The target is the Arabidopsis thaliana F-box protein At1g48060: MKPQEEEEKNENMARKRSKSSSSLSIPLDIATDIFLRLPAKSVVRFSCVAKHWSSITTAPYFTNSFETRPNLLFFFKEADRFFVVTVPKPNRRPNESVSHTSSQILDSYQTPYPKHSCFTIKTESVHGLICFQRGTKPIVWNPTMRKFKPLRKPDKSWESLTVFLGYDPLERTHKVVAMPCDKASDECRILTLGSADQESWRTVKTNYKHHPSRGNRKNNYGPCRCINGVLYYLAEIDRHRLIGKFAFLGHSNVKNSLPMWVLEGEKKGEWSTYNFLPLSHYDRRLEFHFKLIGITNDGELIYVPNTVFKTFEVIYIDPIRKTFSLVKYEGVADKGFRQRNGLGEDKPLRGIQYSPNHVETLLSL

The starting nanobody, numbered sequentially rather than by an antibody scheme: DVQLVESGGGLVQPGGSLRLSCVASGFFFDSYSMGWVRQAPGKGLEWVSDISRVGDKGYADSVKGRFAISRDNAKNTLYLQMNRLKPEDTAVYYCAAQIEITLDGTMTFDYAGQGTQVTVSS

The two are predicted to dock like this:
Amino acid sequence: MKPQEEEEKNENMARKRSKSSSSLSIPLDIATDIFLRLPAKSVVRFSCVAKHWSSITTAPYFTNSFETRPNLLFFFKEADRFFVVTVPKPNRRPNESVSHTSSQILDSYQTPYPKHSCFTIKTESVHGLICFQRGTKPIVWNPTMRKFKPLRKPDKSWESLTVFLGYDPLERTHKVVAMPCDKASDECRILTLGSADQESWRTVKTNYKHHPSRGNRKNNYGPCRCINGVLYYLAEIDRHRLIGKFAFLGHSNVKNSLPMWVLEGEKKGEWSTYNFLPLSHYDRRLEFHFKLIGITNDGELIYVPNTVFKTFEVIYIDPIRKTFSLVKYEGVADKGFRQRNGLGEDKPLRGIQYSPNHVETLLSL
Amino acid sequence: DVQLVESGGGLVQPGGSLRLSCVASGFFFDSYSMGWVRQAPGKGLEWVSDISRVGDKGYADSVKGRFAISRDNAKNTLYLQMNRLKPEDTAVYYCAAQIEITLDGTMTFDYAGQGTQVTVSS
């Protein structure tokens, strides 16, 4: 603290100290630029310590401009606690075709898990939010701000539904979309987050009667993607499968190949089929040890271990560039992580849910 | 066809021991994580123990220090040594491949056997 040294020269240095005291106040635009470059947890920490900092970080300009690189988020439940971990994508040199690396986790935390909570399905992470279902009730989660927001039921008469999460880049708002899942319908319900009317579901007609495919219970995750405000998902009409406008991975086993359907252009409406080699092509020892959980925004296939005991490894495959990357993440599943979190060393981690393409957002729910 | 056949169950007094075996066929046993789950009368399934394909072991708190899981990949056989048995261990014990927990807490398996009864009573 330097102010004491300056009080002693009050007369001559009053002009300098008055200019010096004005320089102790960082200009708003510079402070904003500094905060926009910080990790979300640092921004939250600063907003808790000073009302001036909180006013900067909660302003619409700041929250709309704040964005981090996509990472892999995963979480699991143990006893009555909810554990959340974020790991970075690997940094690869462009000319490396195979790499084995180690990396540290970016962040981890735990929070009380509501007793008797029965989340059944989750969406992908879309602009930093994830939506769960508790039966027919949607619940929005911001992992960065560590908040859950329950929403009203989309329709009291629906016995079952599937929820999707989208982001409209023009409005810069998230939309929650609900559809009945056991009967074909040409209606869906849409709720816009963050508006005065955000708690109201509106009815929107679709082009034809359909219903979405149910999510996989193991991952609680259906093949779904939001791209430039367009929601793509799998659906069924009259016993036939429909593939929406999406790059979609098939539900094939690991034996022969994995089909991928790629939309070549939105205006053309044409799909190309690509067949990827199974994981066993890259390493036969990994064939039954890893499972495919998704694809990064860069087109990389993500494989995670079927069982997590003492190590946590993730495989990233770029099927176009034909690259293979195995990353061992330090600070998860190991002895230190288990001790810090009160987890037993003699148990595998169970029920792990994965959300690729997660970005941090400061959106207040 | 995939088969998991459990054996070694029976009636035993408290404090006794049993060794369960599970012989697998019809799949690549040495590529799977294997384990044991149990169902006590009138209760749901409870995870007991599992062992990874490379031998990493896990145990439920209720059996830690009393039960020992092992596998013999050459014989496609999974074992559970149960020592110091308690009446609370009374259940049907199932051999299972690739035990998973869904988001809603449901236990799933790629394969499971028909079970073997273990009864611990005085």
């Amino acid at each position: 603290m330097k102010p004491q040294e300056e009080e002693e020269k009050n007369e001559n240095m009053a002009r300098k100290r008055s200019k010096s005291s004005s320089s102790l106040s960082i200009p708003l635009d510079i402070a904003t630029d500094i905060f926009l470059r910080l990790p979300a947890k640092s921004v939250v920490r600063f907003s808790c310590v000073a009302k001036h900092w909180s006013s900067i970080t909660t302003a619409p300009y700041f929250t709309n401009s704040f964005e981090t690189r996509p990472n892999l988020l995963f979480f699991f439940k143990e006893a009555d606690r909810f554990f959340v971990v974020t790991v970075p994508k690997p940094n690869r040199r462009p000319n490396e075709s195979v790499s084995h690396t180690s990396s540290q986790i970016l962040d981890s935390y735990q929070t009380p898990y509501p007793k008797h909570s029965c989340f059944t399905i989750k969406t992908e992470s879309v602009h930093g939010l994830i939506c769960f279902q508790r039966g027919t009730k949607p619940i929005v989660w911001n992992p960065t701000m560590r908040k859950f927001k329950p929403l009203r039921k989309p329709d009291k008469s629906w016995e079952s539904l599937t929820v999707f999460l989208g982001y409209d880049p023009l409005e810069r708002t998230h939309k929650v979309v609900a559809m009945p899942c056991d009967k074909a319908s040409d209606e869906c319900r849409i709720l816009t987050l963050g508006s005065a009317d955000q708690e109201s579901w509106r009815t929107v007609k679709t082009n034809y009667k359909h219903h979405p495919s149910r999510g996989n219970r193991k991952n609680n995750y259906g093949p779904c993607r939001c791209i430039n405000g367009v929601l793509y998902y799998l659906a069924e009409i009259d016993r036939h499968r429909l593939i929406g406008k999406f790059a979609f991975l098939g539900h094939s086993n690991v034996k022969n190949s994995l089909p991928m359907w790629v939309l070549e252009g939105e205006k053309k409406g044409e799909w190309s089929t690509y067949n990827f080699l199974p994981l066993s092509h890259y390493d036969r020892r990994l064939e039954f040890h890893f499972k495919l959980i998704g694809i990064t925004n860069d087109g990389e296939l993500i494989y995670v271990p079927n069982t997590v005991f003492k190590t946590f490894e993730v495989i990233y495959i770029d099927p176009i560039r034909k690259t293979f990357s195995l990353v061992k993440y330090e600070g998860v599943a190991d002895k230190g992580f288990r001790q810090r979190n009160g987890l037993g060393e003699d148990k595998p981690l169970r029920g792990i849910q994965y959300s690729p393409n997660h970005v941090e957002t400061l959106l207040s729910l | 066809d995939v088969q998991l056949v459990e054996s070694g169950g029976g009636l035993v007094q408290p404090g006794g021991s049993l060794r369960l075996s599970c012989v697998a066929s019809g799949f690549f046993f040495d590529s799977y994580s294997m384990g044991w789950v149990r169902q006590a009368p009138g209760k749901g399934l409870e995870w007991v123990s599992d062992i990874s394909r490379v031998g990493d072991k896990g145990y439920a708190d209720s059996v830690k220090g009393r039960f020992a899981i092992s596998r013999d990949n050459a014989k496609n056989t999974l074992y559970l040594q149960m020592n110091r048995l308690k009446p609370e261990d009374t259940a049907v014990y199932y051999c299972a491949a690739q035990i998973e927990i869904t988001l809603d807490g449901t236990m799933t398996f790629d394969y499971a056997g028909q079970g073997t009864q273990v009864t611990v009573s005085s």

Every structure and binding outcome here is predicted by computation, and none is measured.

What is the net effect on predicted binding of changing the binder's aspartate 56 to phenylalanine and glycine 58 to tyrosine? A net loss. Neither the start nor this more aromatic variant is placed reliably on the target, so contacts cannot explain the difference. The start remains the incumbent.

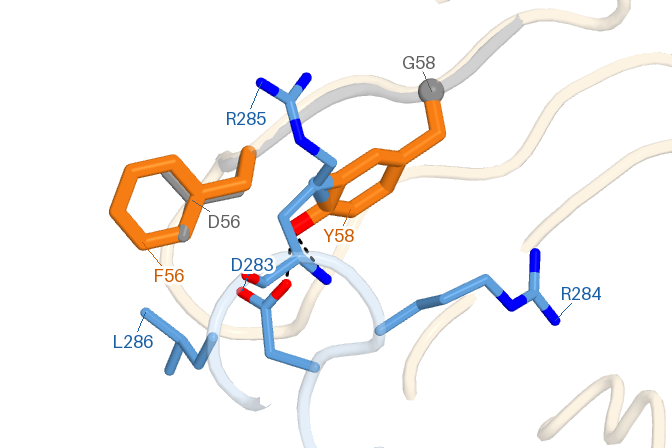
Aspartate 56 to phenylalanine and glycine 58 to tyrosine, with the old binder overlaid on the new pose, old side chains gray, new ones orange and target Asp283 to Leu286 blue. These views use one predicted model apiece and draw its polar contacts as dashes; the text counts only contacts that most of the models share.

Is the effect of arginine 53 to glutamine and leucine 103 to isoleucine on modelled affinity positive, negative or null? Negative. There is still no dependable pose to interpret, and neither swap can be blamed alone. Both are dropped.

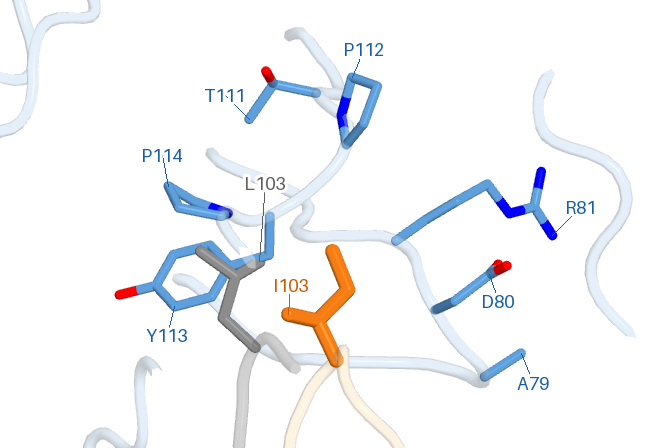
Leucine 103 to isoleucine, with the old binder overlaid on the new pose, beside target Asp80, Arg81 and Tyr113.

True or false: arginine 53 to tyrosine with valine 54 to arginine strengthens predicted binding. True, by a large margin, and this variant becomes the incumbent. The binder now settles into a defined pose. Its Tyr53 lies against the target's helical Arg285 and His289, while its Arg54 hydrogen-bonds to target Thr311 and forms a salt bridge with Glu313. Moving the positive charge along by one position plausibly trades repulsion from Arg285 for attraction to Glu313, though the swaps share the credit.

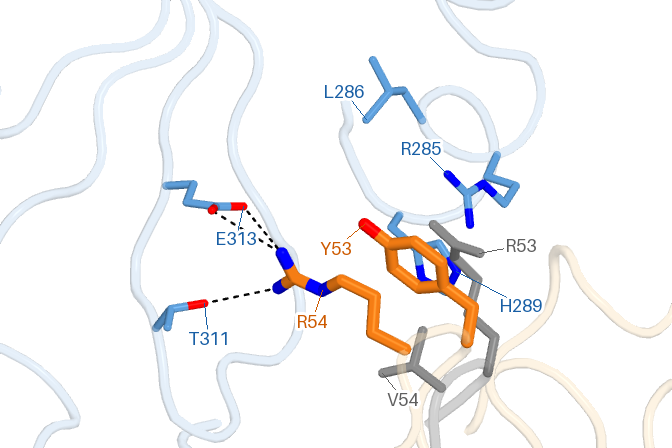
Arginine 53 to tyrosine and valine 54 to arginine, with target Arg285, His289, Thr311 and Glu313.

A quick check on arginine 54 to asparagine, aspartate 56 to glutamine and isoleucine 101 to tyrosine: gain, loss or wash? A large predicted loss, so the incumbent stays. Short, neutral Asn54 loses the links to target Thr311 and Glu313. Tyr101 still rests on target Arg350 but lacks isoleucine's backbone hydrogen bond with Gly351. Gln56 adds hydrogen bonds to target Thr311 and the Lys310 backbone, but these and other gains apparently cannot compensate.

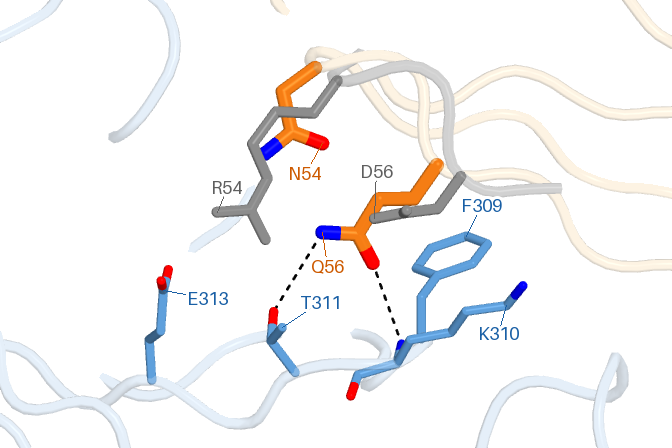
Aspartate 56 to glutamine and arginine 54 to asparagine, with target Phe309, Lys310, Thr311 and Glu313.

Does changing tyrosine 32 to glutamine, aspartate 56 to methionine and isoleucine 99 to glutamate help or hurt predicted binding? It hurts badly, and the variant is set aside. In the incumbent, Tyr32 meets target Phe288, Asp56 meets Phe309 and Lys310, and the Ile99 backbone hydrogen-bonds to Arg350. The variant has no trustworthy pose. Lost aromatic packing may contribute, but no swap is tested alone.

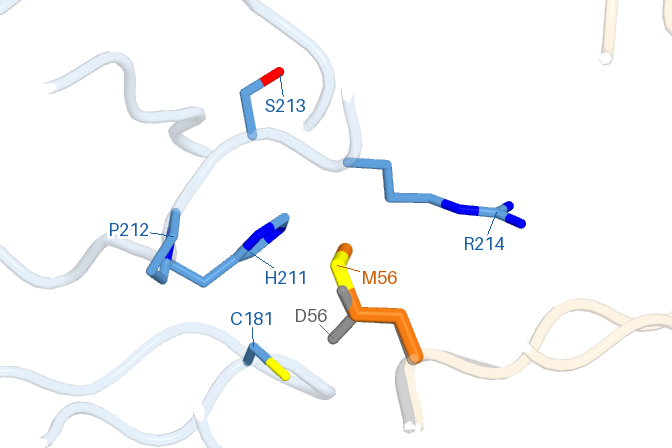
Aspartate 56 to methionine, with the old binder overlaid on the new pose, beside target Cys181 and His211 to Arg214.

Does the combination of aspartate 30 to tryptophan, glutamine 98 to tyrosine and glutamate 100 to histidine favour or disfavour modelled binding? It strongly disfavours it, and the incumbent holds. Before the swaps, Asp30 pairs with target Arg284, Gln98 hydrogen-bonds to the Phe288 backbone, and Glu100 hydrogen-bonds to Asn306. Afterwards the binder's placement is uncertain, perhaps because bulky rings fit poorly where these polar groups sit.

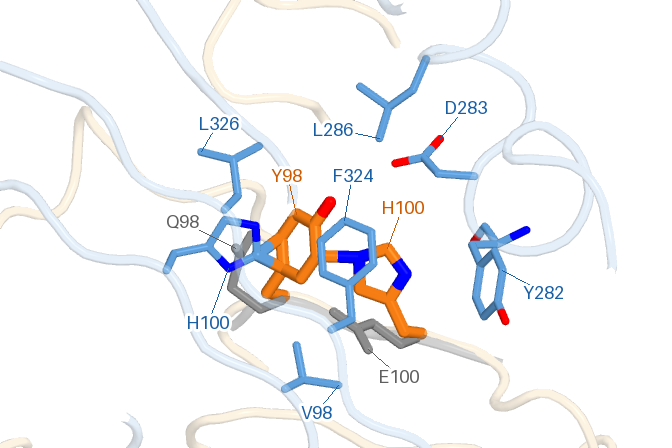
Glutamate 100 to histidine and glutamine 98 to tyrosine, with the old binder overlaid on the new pose, beside target Tyr282, Asp283 and Leu286.

What is the net effect on predicted binding of arginine 54 to valine and isoleucine 99 to lysine? A large net loss, so neither is kept. The incumbent's Arg54 engages target Thr311 and Glu313, and its Ile99 backbone engages Arg350, whereas the variant finds no convincing pose. Valine cannot form a salt bridge, and lysine may bring positive charge too near Arg350. Either or both could matter.

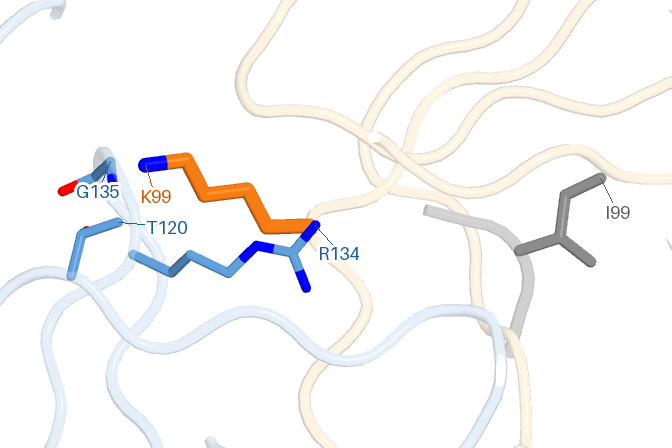
Isoleucine 99 to lysine, with the old binder overlaid on the new pose, beside target Thr120, Arg134 and Gly135.

Is the effect of aspartate 56 to glutamate, aspartate 104 to glutamate and threonine 106 to glutamate on computed affinity positive, negative or null? Slightly positive, and all three enter the incumbent. Where Asp104 only grazes target Thr120, Glu104 hydrogen-bonds to the Phe119 backbone. Glu56 keeps target Phe309 but leaves Lys310, and position 106 has no stable contact either way. The longer reach at 104 is a possible, unisolated cause.

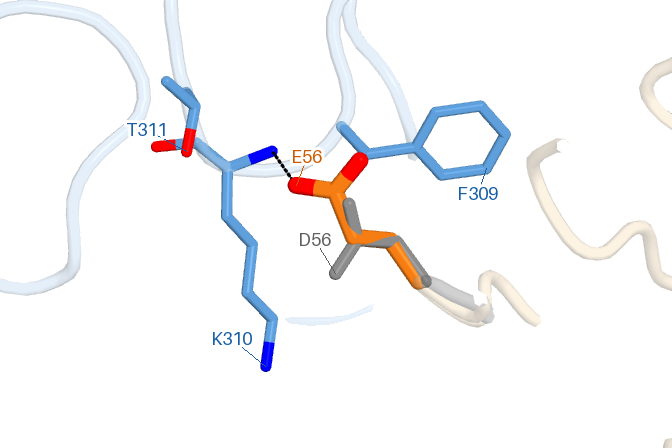
Aspartate 56 to glutamate, with target Phe309, Lys310 and Thr311.

True or false: leucine 103 to tyrosine strengthens predicted binding. False; it is essentially unchanged, and leucine stays. Leu103 sits among target Phe75, Phe76, Lys77, Tyr113 and Phe119. Tyrosine keeps the first three, adds Phe82, Gly351 and Gln353, and bonds through its backbone to Lys77. Losing Tyr113 and Phe119, along with the binder's contacts to target Arg284, may offset those gains.

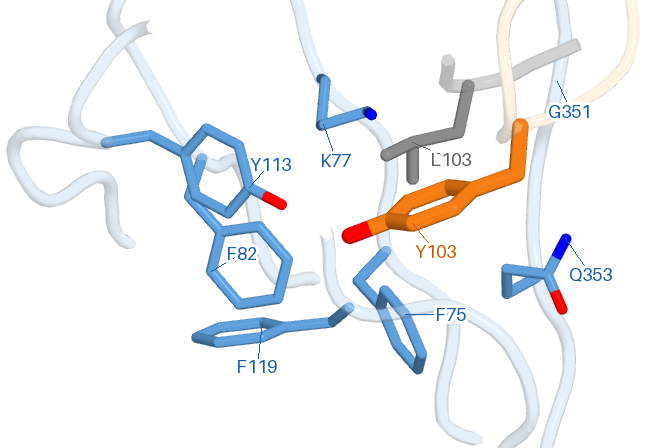
Leucine 103 to tyrosine, with target Phe75, Lys77, Phe82, Tyr113 and Phe119.

A quick check on tyrosine 53 to serine: gain, loss or wash? A large predicted loss, so tyrosine stays. Serine hydrogen-bonds to target His289 and the Phe288 backbone, but the ring's packing against Arg285 and His289 disappears. Binder Phe28, Asp30 and Ser31 also lose their contacts with target Arg284. This lone swap suggests that a broad ring against the helix is worth more than the new hydrogen bonds.

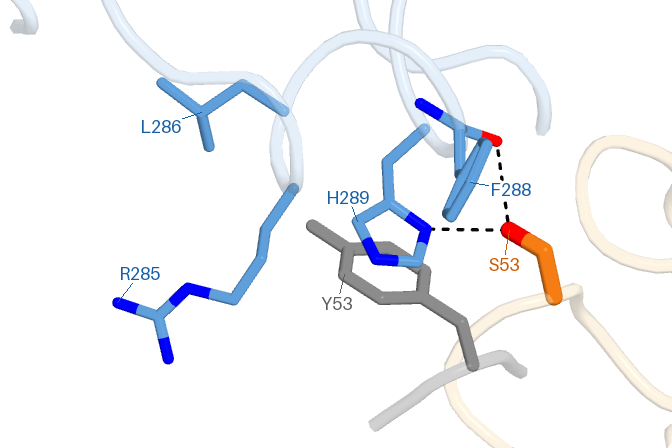
Tyrosine 53 to serine, with target Arg285, Leu286, Phe288 and His289.

Does changing glutamate 56 to aspartate, glycine 58 to serine and glutamate 104 to aspartate help or hurt modelled binding? It hurts greatly, and the incumbent stands. Asp56 merely brushes target Phe309, and Asp104 trades the Phe119 hydrogen bond for contact with Cys118. Ser58 bonds to the backbone of target Asp346, which glycine only skims, while binder Tyr59 loses its own backbone bond there and binder Asp61 loses its salt bridge with target Lys347. Since lengthening the acids accompanies only a slight gain, crowding at 58 is a reasonable but unproven suspect.

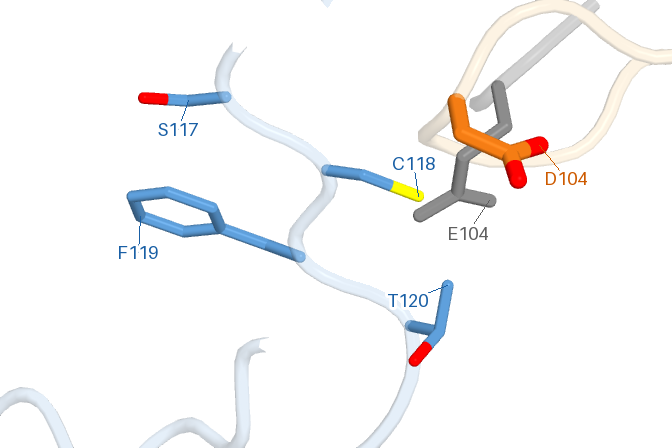
Glutamate 104 to aspartate, with target Ser117 to Thr120.

Does leucine 103 to phenylalanine favour or disfavour predicted binding? It does neither, and the incumbent is unchanged. The ring keeps target Phe75, Phe76, Lys77 and Phe119, exchanges Tyr113 for Phe82, Gly351 and Gln353, and comes with a backbone hydrogen bond to Lys77. Meanwhile, binder Asp61 and Lys64 lose their salt bridges to target Lys347 and Asp346, which may cancel the benefit.

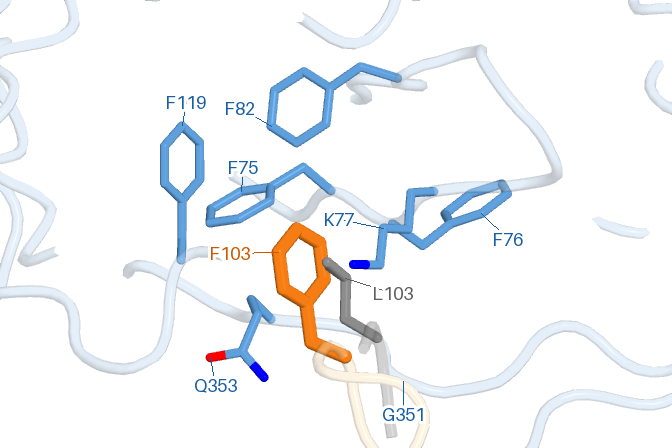
Leucine 103 to phenylalanine, with target Phe75, Phe76, Lys77, Phe82 and Phe119.

What is the net effect on predicted binding of leucine 103 to isoleucine? A net gain, making this variant the incumbent. Ile103 keeps target Phe75, Phe76, Lys77 and Phe119, trades Tyr113 for Gly351 and Gln353, and bonds through its backbone to Lys77. Elsewhere, only binder Asp61's salt bridge is lost. The compact, branched side chain may fit this hydrophobic patch with less disturbance than a ring. Its earlier pairing with Gln53 ranks worse, so context evidently matters.

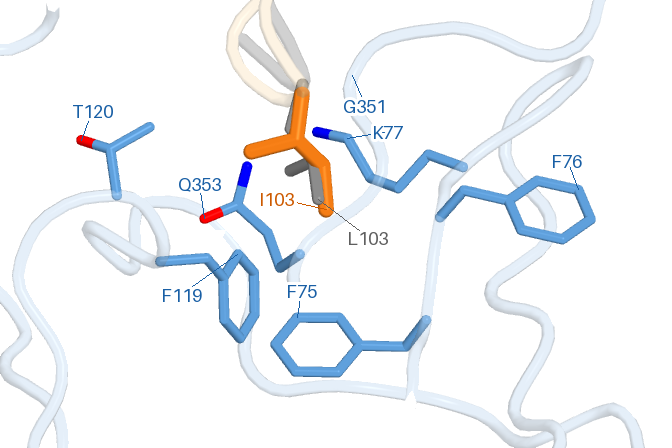
Leucine 103 to isoleucine, with target Phe75, Lys77, Phe119, Gly351 and Gln353.

Is the effect of glutamine 98 to leucine on modelled affinity positive, negative or null? Slightly positive, and the swap is kept. Gln98 lies against target Phe288 and hydrogen-bonds to its backbone, whereas Leu98 makes only glancing contact with Phe288 and Asn306. The contacts do not explain this gain.

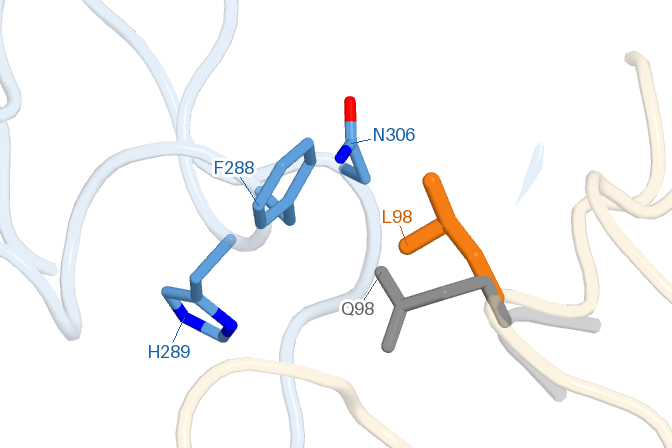
Glutamine 98 to leucine, with target Phe288, His289 and Asn306.

The best design overall carries Tyr53, Arg54, Glu56, Leu98, Ile103, Glu104 and Glu106, has a confidently predicted interface and ranks far above the start: DVQLVESGGGLVQPGGSLRLSCVASGFFFDSYSMGWVRQAPGKGLEWVSDISYRGEKGYADSVKGRFAISRDNAKNTLYLQMNRLKPEDTAVYYCAALIEITIEGEMTFDYAGQGTQVTVSS

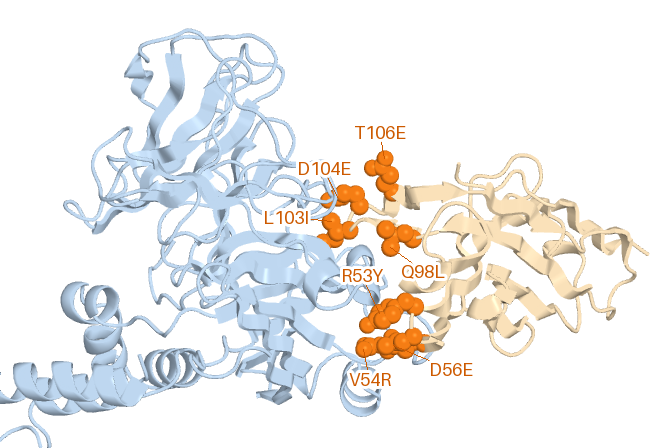
The whole final complex, with the target pale blue, the binder pale orange and side chains that differ from the start as orange spheres.

Against this target, the predictions favour an aromatic side chain at binder position 53, lying on target Arg285 and His289, and isoleucine at 103, among target Phe75, Phe76 and Phe119. Single swaps support both choices. Evidence from combined swaps also favours a long, positive side chain at 54 for target Glu313 and, more tentatively, glutamates at 56 and 104 to reach Phe309 and the Phe119 backbone.

Around these, the modelled interface uses binder Phe28, Asp30, Ser31 and Tyr32 to offer rings and polar partners to target Arg284 and Phe288. Binder Trp47, Asp50, Ile99 and Ile101 hold target Arg350 through packing, opposite charge and a backbone bond. Binder Glu100 hydrogen-bonds to target Asn306, and binder Tyr59 and Lys64 engage target Asp346.

The predictions argue against serine at 53 and show no net benefit from rings at 103. They also disfavour combinations that remove Arg54, put a charge at 99, replace Gly58, or bring rings to 30, 98 and 100. New contacts at a swapped position should always be weighed against those lost elsewhere.